This nanobody is designed against a polymerase beta nucleotidyltransferase domain-containing protein from unclassified Nitrospirota. All structures and binding outcomes here are computed, not measured.

Target sequence: MLRTTRRERIKSLAEDFNLDLIILFRMESKGLSCKKNDIDIAVRCNKKECDTHWDRGLVKAMADIFNNSRIALYQINEADPFLLFEIAYDGVPIYEKTQETYAAFQAWALDKFKKAEATLKQAQAMARL

Starting nanobody: EVQLVESGGGLVQPGGSLRLSCAASGVTFRLPLAGWFRQAPGKGREFVATHVSVGKYERTNYADSVKGRFTISRDNAGNSVYLQMNSLRAEDTAVYYCLFIPSSRYPDPGKYDYWGQGTQVTVSS

Numbering runs sequentially along each chain, not by an antibody scheme.

The starting binder lies mainly against target helices. In CDR1, Phe29 rests on the target's Arg26 and Leu33 on its Phe113. In CDR2, Val52 also meets Phe113, Val54 sits against Phe85, Glu86, Tyr89 and Asp90, and Tyr57 leans on Phe85. The binder's Arg59 forms a salt bridge with the target's Glu117, to which framework Asn61 hydrogen-bonds. Framework Arg45 and Phe47 reach the target's Leu129 and Lys121, respectively, and CDR3's Ile101 contacts Phe82 and Leu120. Every mutation below is in the binder.

Is the first round's combination of Tyr57 to Ile, Arg59 to Ala and Tyr112 to Trp deleterious to binding?

Result: Yes, it is predicted to be deleterious. The variant cannot be placed reliably, so its contacts are unknown. Ala59 cannot form the salt bridge to the target's Glu117, and Ile57 offers no ring to its Phe85. Either loss could matter, as could extra bulk at CDR3 position 112.

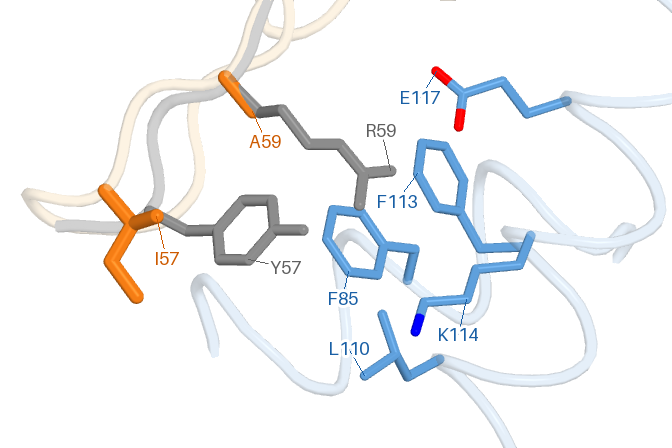
Tyr57 to Ile and Arg59 to Ala, overlaid on the earlier pose near the target's Phe85 and Glu117, with old side chains gray, new ones orange and target residues blue. The close-ups each come from a single predicted structure, whose polar contacts are dashed; the description keeps to bonds found in a majority of the models.

If Leu33 to Gly and Tyr112 to Asn were the only differences from the running best, would binding remain the same?

Result: No, it is expected to decrease, and no clear pose emerges. Glycine removes the side chain that lay against the target's Phe113, while asparagine replaces a ring that grazed its Leu120. Less hydrophobic coverage is a plausible cause.

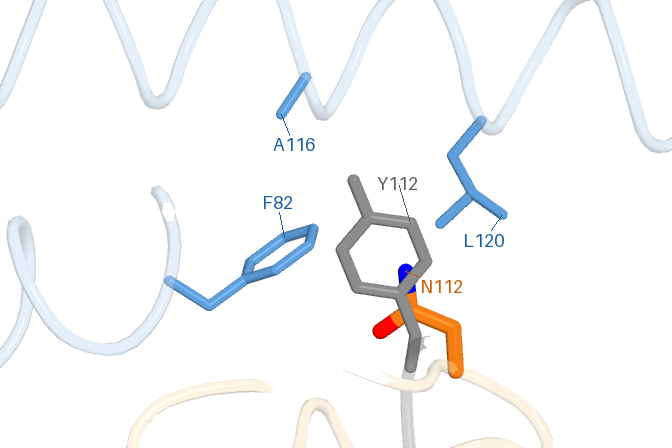
Tyr112 to Asn beside the target's Phe82, Ala116 and Leu120.

Good or bad for binding: Arg30 to Lys, Tyr57 to Met and Tyr112 to Leu?

Result: Bad, by prediction, with the placement uncertain. Lysine keeps the charge of CDR1's Arg30, which only brushed the target's Ser29 and Glu86. The other mutations swap rings for aliphatic chains near its Phe85 and Leu120, hinting that hydrophobicity alone may not suffice.

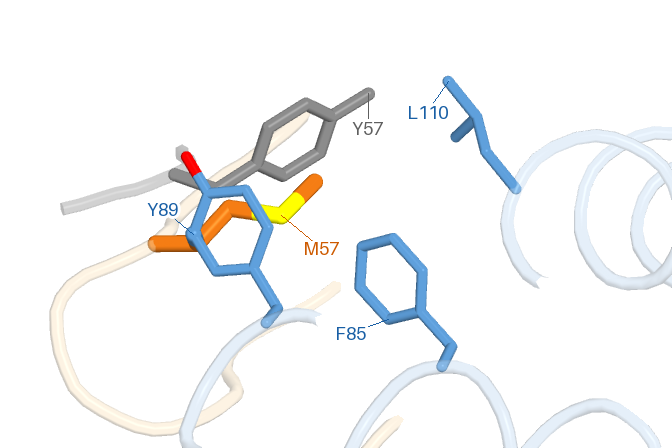
Tyr57 to Met near the target's Phe85, Tyr89 and Leu110.

Predict the consequence of Leu99 to Phe, Asp108 to Thr and Tyr112 to Asp for target engagement.

Result: Probably weaker engagement, without a dependable pose. In CDR3, Leu99 and Tyr112 both lightly touched the target's Leu120, while Asp108 had no lasting contact. A larger ring and a new charge may both sit poorly beside that leucine.

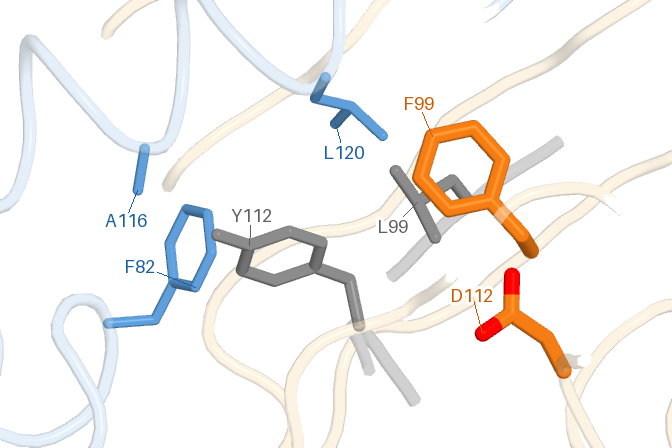
Leu99 to Phe and Tyr112 to Asp near the target's Phe82 and Leu120.

Assess whether the variant with Arg59 to Val and Tyr112 to Lys is likely to gain or lose affinity.

Result: Likely to lose affinity. Its position on the target is unresolved, but valine cannot pair with the target's Glu117, and lysine brings charge near its Leu120. Five replacements for Tyr112 have now fared worse, though never alone.

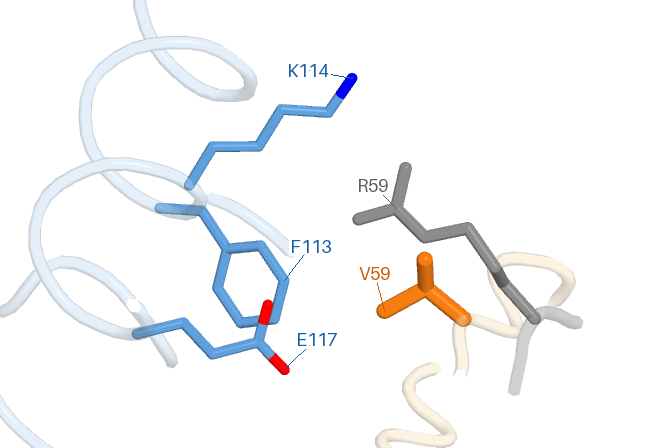
Arg59 to Val beside the target's Phe113, Lys114 and Glu117.

Would Tyr57 to Val, Arg59 to Met and Lys111 to Gln make the binder better?

Result: Probably not; it looks worse, and its pose is unreliable. Methionine keeps much of arginine's reach but offers no charge to the target's Glu117, and valine has less surface for its Phe85. CDR3's Lys111 had no stable contact, so the CDR2 mutations are the likelier suspects.

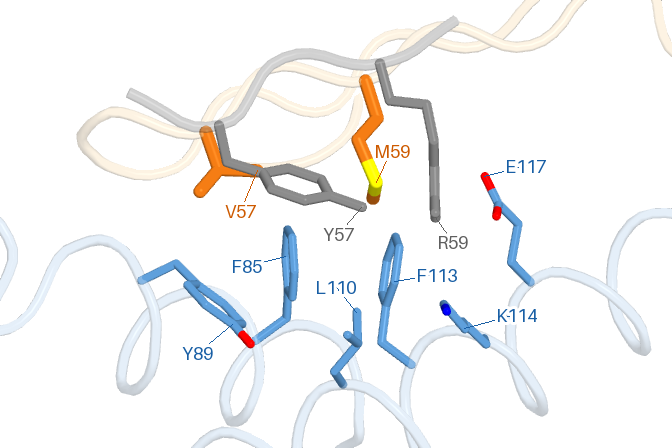
Arg59 to Met and Tyr57 to Val near the target's Glu117 and Phe85.

Are Ser53 to Lys, Asp108 to Ser and Asp113 to Gly together deleterious to binding?

Result: Yes, deleterious according to the prediction, which finds no convincing pose. None of these residues, Ser53 in CDR2 or the aspartates in CDR3, touched the target consistently, so contacts do not explain the loss.

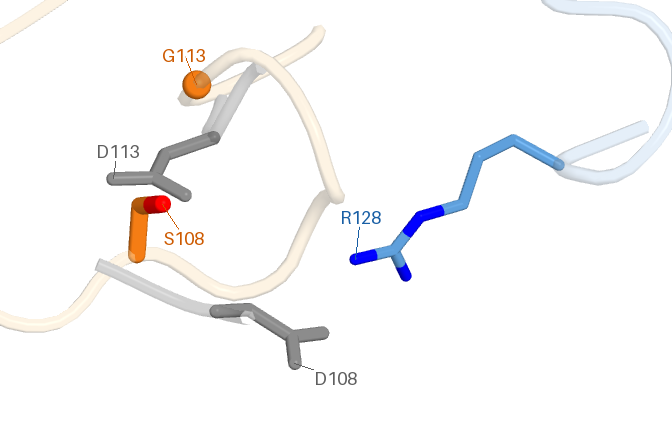
Asp113 to Gly and Asp108 to Ser, overlaid on the earlier pose, with the target's Arg128.

If the running best differed only by Leu33 to Ile and Gly55 to Phe, would binding hold?

Result: No, predicted binding falls and the placement becomes uncertain. Isoleucine reshapes the side chain that met the target's Phe113. CDR2's Gly55 skimmed the target's Tyr89 and Asp90, where a ring might crowd the surface or strain the loop.

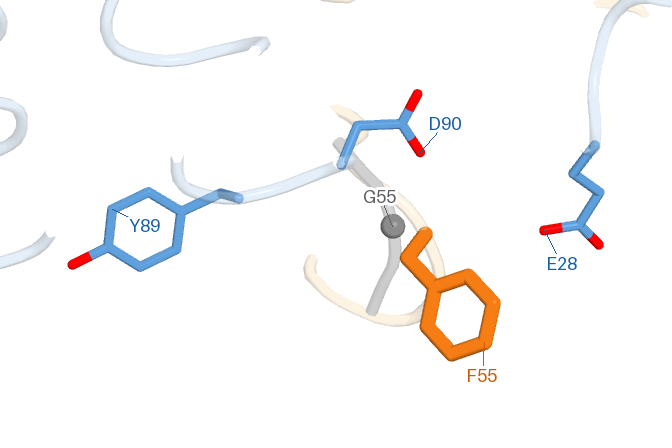
Gly55 to Phe, overlaid on the earlier pose near the target's Glu28, Tyr89 and Asp90.

Good or bad for binding: Thr50 to Glu with Arg59 to Leu?

Result: Predicted to be bad, with no settled pose. CDR2's Thr50 lay just within reach of the target's Glu117. The pair puts a negative charge near that glutamate while removing its positive partner, so repulsion is a reasonable inference.

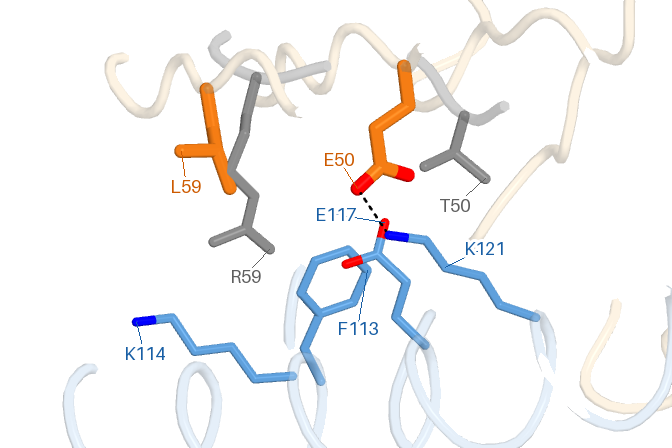
Arg59 to Leu and Thr50 to Glu near the target's Lys114, Glu117 and Lys121.

What do Ser104 to Arg, Asp108 to Gly and Pro109 to Ser do to target engagement?

Result: Probably stronger engagement, and this becomes the running best. None of these CDR3 positions had a steady contact before. Arg104 now grazes the target's Asp80 and Leu83, and the binder's unchanged Pro107 settles against Asp80, while Gly108 and Ser109 still hold no contact. A more positive, more flexible loop may approach that acidic residue more easily, but no single mutation can be credited.

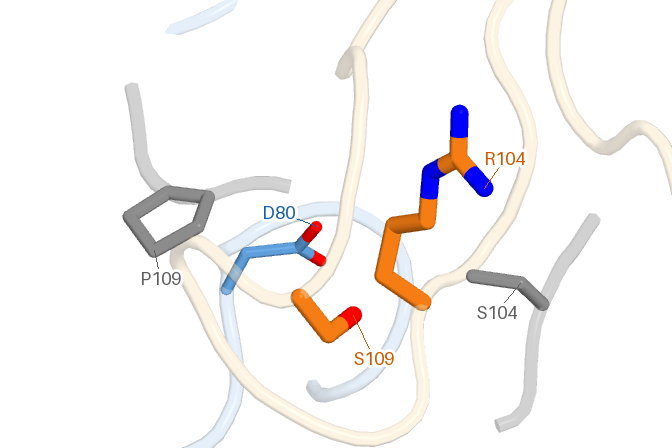
Ser104 to Arg and Pro109 to Ser, with the target's Asp80.

Is the variant adding Pro32 to Ala, Thr50 to Lys and Tyr57 to Asp likely to gain or lose affinity?

Result: Likely to lose a great deal, and it cannot be positioned with confidence. In the running best, Thr50 hydrogen-bonds to the target's Glu117, while CDR1's Pro32 and CDR2's Tyr57 have no persistent contact. Lysine complements the glutamate's charge but may be too long for threonine's place; the other two mutations could alter loop shape.

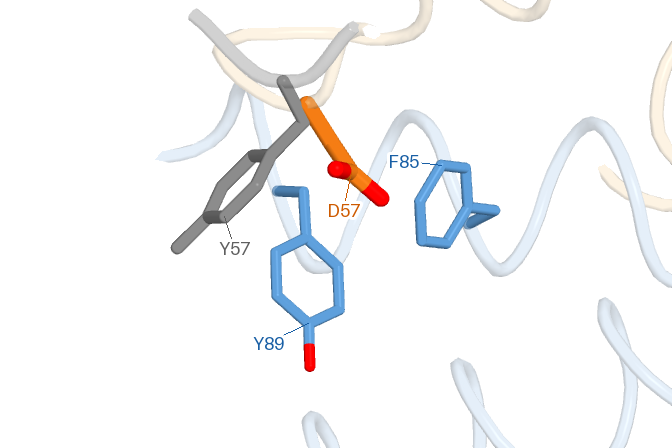
Tyr57 to Asp, overlaid on the earlier pose near the target's Phe85 and Tyr89.

Would Tyr57 to Asn, Arg59 to Lys and Ser103 to Arg improve the binder?

Result: Probably not; it looks far worse and lacks a trustworthy pose. Neither Tyr57 nor Arg59 holds a steady contact in the running best, but CDR3's Ser103 nestles against the target's Leu83 and hydrogen-bonds to its Glu86. Arginine may be too large there, despite its suitable charge.

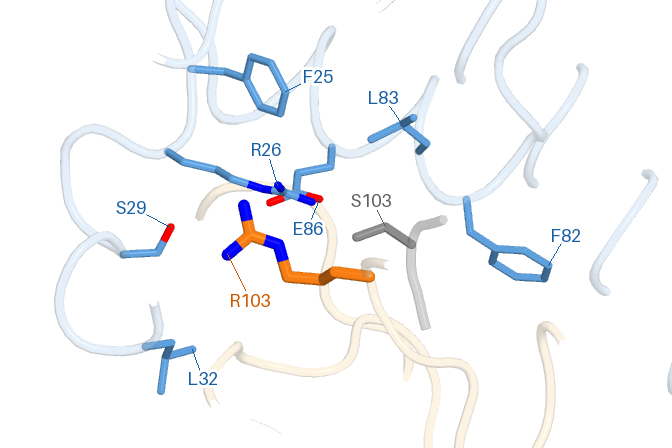
Ser103 to Arg, overlaid on the earlier pose among the target's Phe82, Leu83 and Glu86.

Is Pro102 to Met with Asp113 to Ala deleterious to binding?

Result: No; it is predicted to be highly advantageous, and both CDR3 mutations join the running best. Met102 gives up proline's faint contact with the target's Phe82, while Ala113 meets the target's Leu129, where aspartate made no contact. The pose shifts: the binder's Pro32 reaches Glu86, its Arg105 reaches Ala72, its Ser103 moves its hydrogen bond from Glu86 to Asp80, and its Pro107 leaves Asp80. Alanine plausibly suits a leucine neighbor better than a charge does, and losing proline may let the loop resettle, but the two effects cannot be separated.

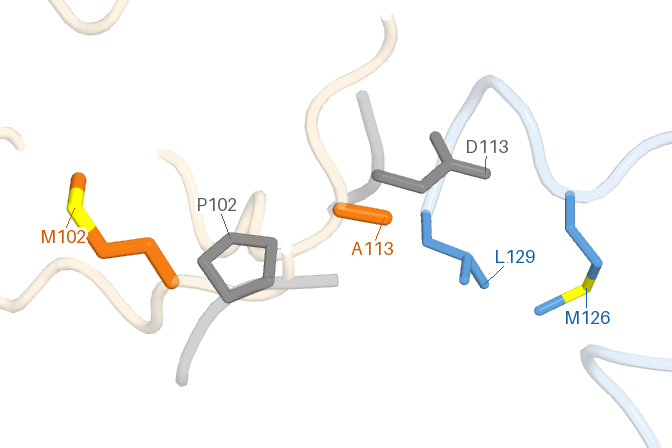
Asp113 to Ala and Pro102 to Met, with the target's Met126 and Leu129.

If Thr50 to Ser, Tyr57 to Ile and Arg105 to Ser were the only differences from the running best, would binding stay level?

Result: No, it is expected to drop sharply, leaving no clear pose. Arg105 lay along the target's strand at Ala72, Leu73 and Tyr74, a stretch too long for serine. Tyr57 covered the target's Phe85 and Phe113, and Thr50 just touched its Glu117. Shrinking all three probably sacrifices packing.

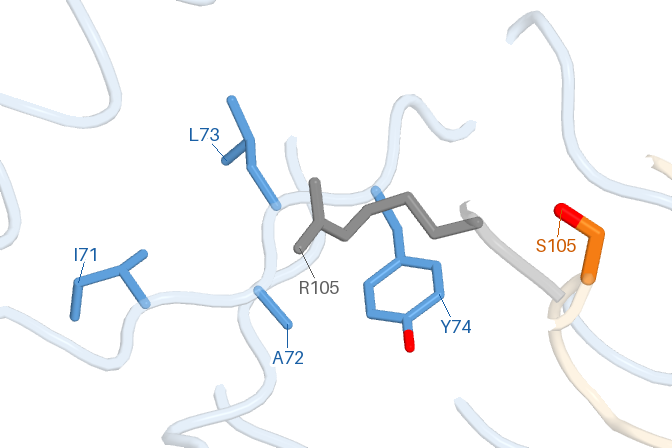
Arg105 to Ser, overlaid on the earlier pose beside the target's Ala72, Leu73 and Tyr74.

Good or bad for binding: Arg30 to Ser, Val54 to Phe and Tyr57 to Ile?

Result: Very bad, as modelled, with the placement in doubt. Arg30 rested on the target's Ser29 and shared a backbone hydrogen bond with it; serine could keep the bond but less of the packing. Phenylalanine may overfill Val54's place against the target's Phe85, Glu86 and Tyr89, and Tyr57's ring is lost again.

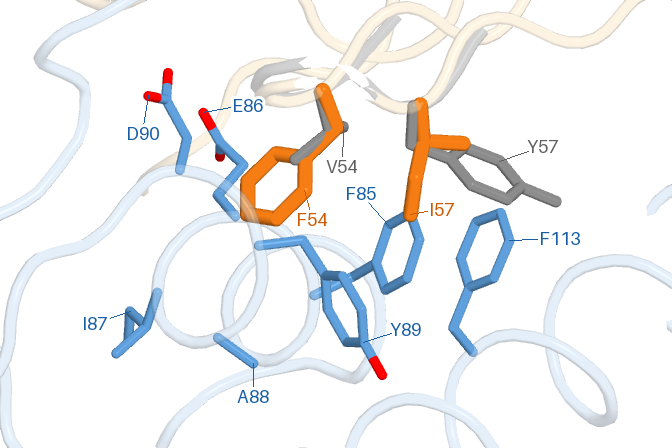
Val54 to Phe and Tyr57 to Ile, overlaid on the earlier pose near the target's Phe85, Tyr89 and Phe113.

Predict how Val54 to Leu and Ser103 to Arg affect target engagement.

Result: Probably much weaker engagement, with no reliable pose. Both enlarge residues already touching the target: Val54 at Phe85, Glu86 and Tyr89, and Ser103 at Asp80 and Leu83. Crowding would fit every mutation tried at these positions, though none was tried alone.

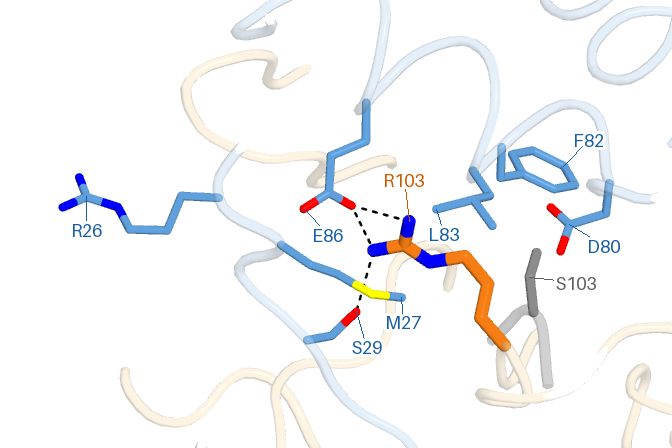
Ser103 to Arg near the target's Asp80, Leu83 and Glu86.

The overall best comes from round thirteen and carries Pro102 to Met, Ser104 to Arg, Asp108 to Gly, Pro109 to Ser and Asp113 to Ala, all in CDR3. It is predicted to bind far better than the start, with moderate confidence in its interface.

Final nanobody: EVQLVESGGGLVQPGGSLRLSCAASGVTFRLPLAGWFRQAPGKGREFVATHVSVGKYERTNYADSVKGRFTISRDNAGNSVYLQMNSLRAEDTAVYYCLFIMSRRYPGSGKYAYWGQGTQVTVSS

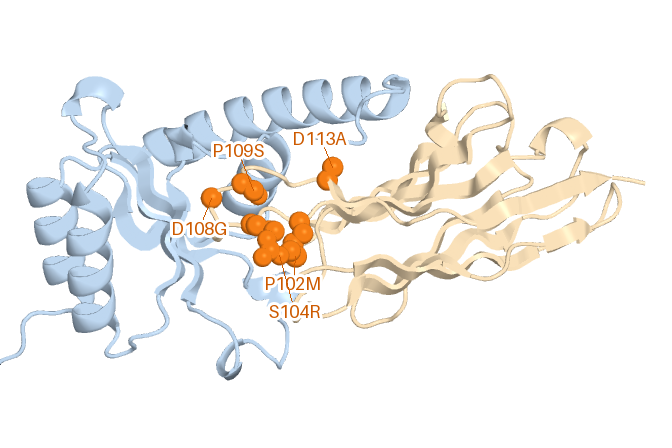
The whole final complex, with the target pale blue, the binder pale orange and side chains that differ from the start as orange spheres.

The predictions favor a binder that covers this target's hydrophobic helical surface. The binder's Val52, Val54 and Tyr57 cover the target's Phe85, Tyr89 and Phe113, while its Leu33, Phe37, Leu99, Ile101 and Tyr112 cover Phe82 and Leu120. Its Ala113 and Trp115 add nonpolar contact with the target's Leu129 and Met126, respectively.

Around that surface, the favored design offers positive Arg59 and polar Asn61 to the target's Glu117, small Ser103 to its Asp80, and long Arg105 to the strand from Ala72 to Tyr74. CDR1's Thr28, Phe29 and Arg30 hold the edge formed by the target's Asn37, Arg26 and Ser29.

Since mutations always came in groups, the cautions are tentative. The predictions favor keeping the binder's Leu33, Arg59 and tyrosines at 57 and 112, avoiding charge at 50, and avoiding extra bulk at 54, 55 and 103. The predicted gains come from CDR3 positions that previously had little or no contact, with the established contact residues left in place.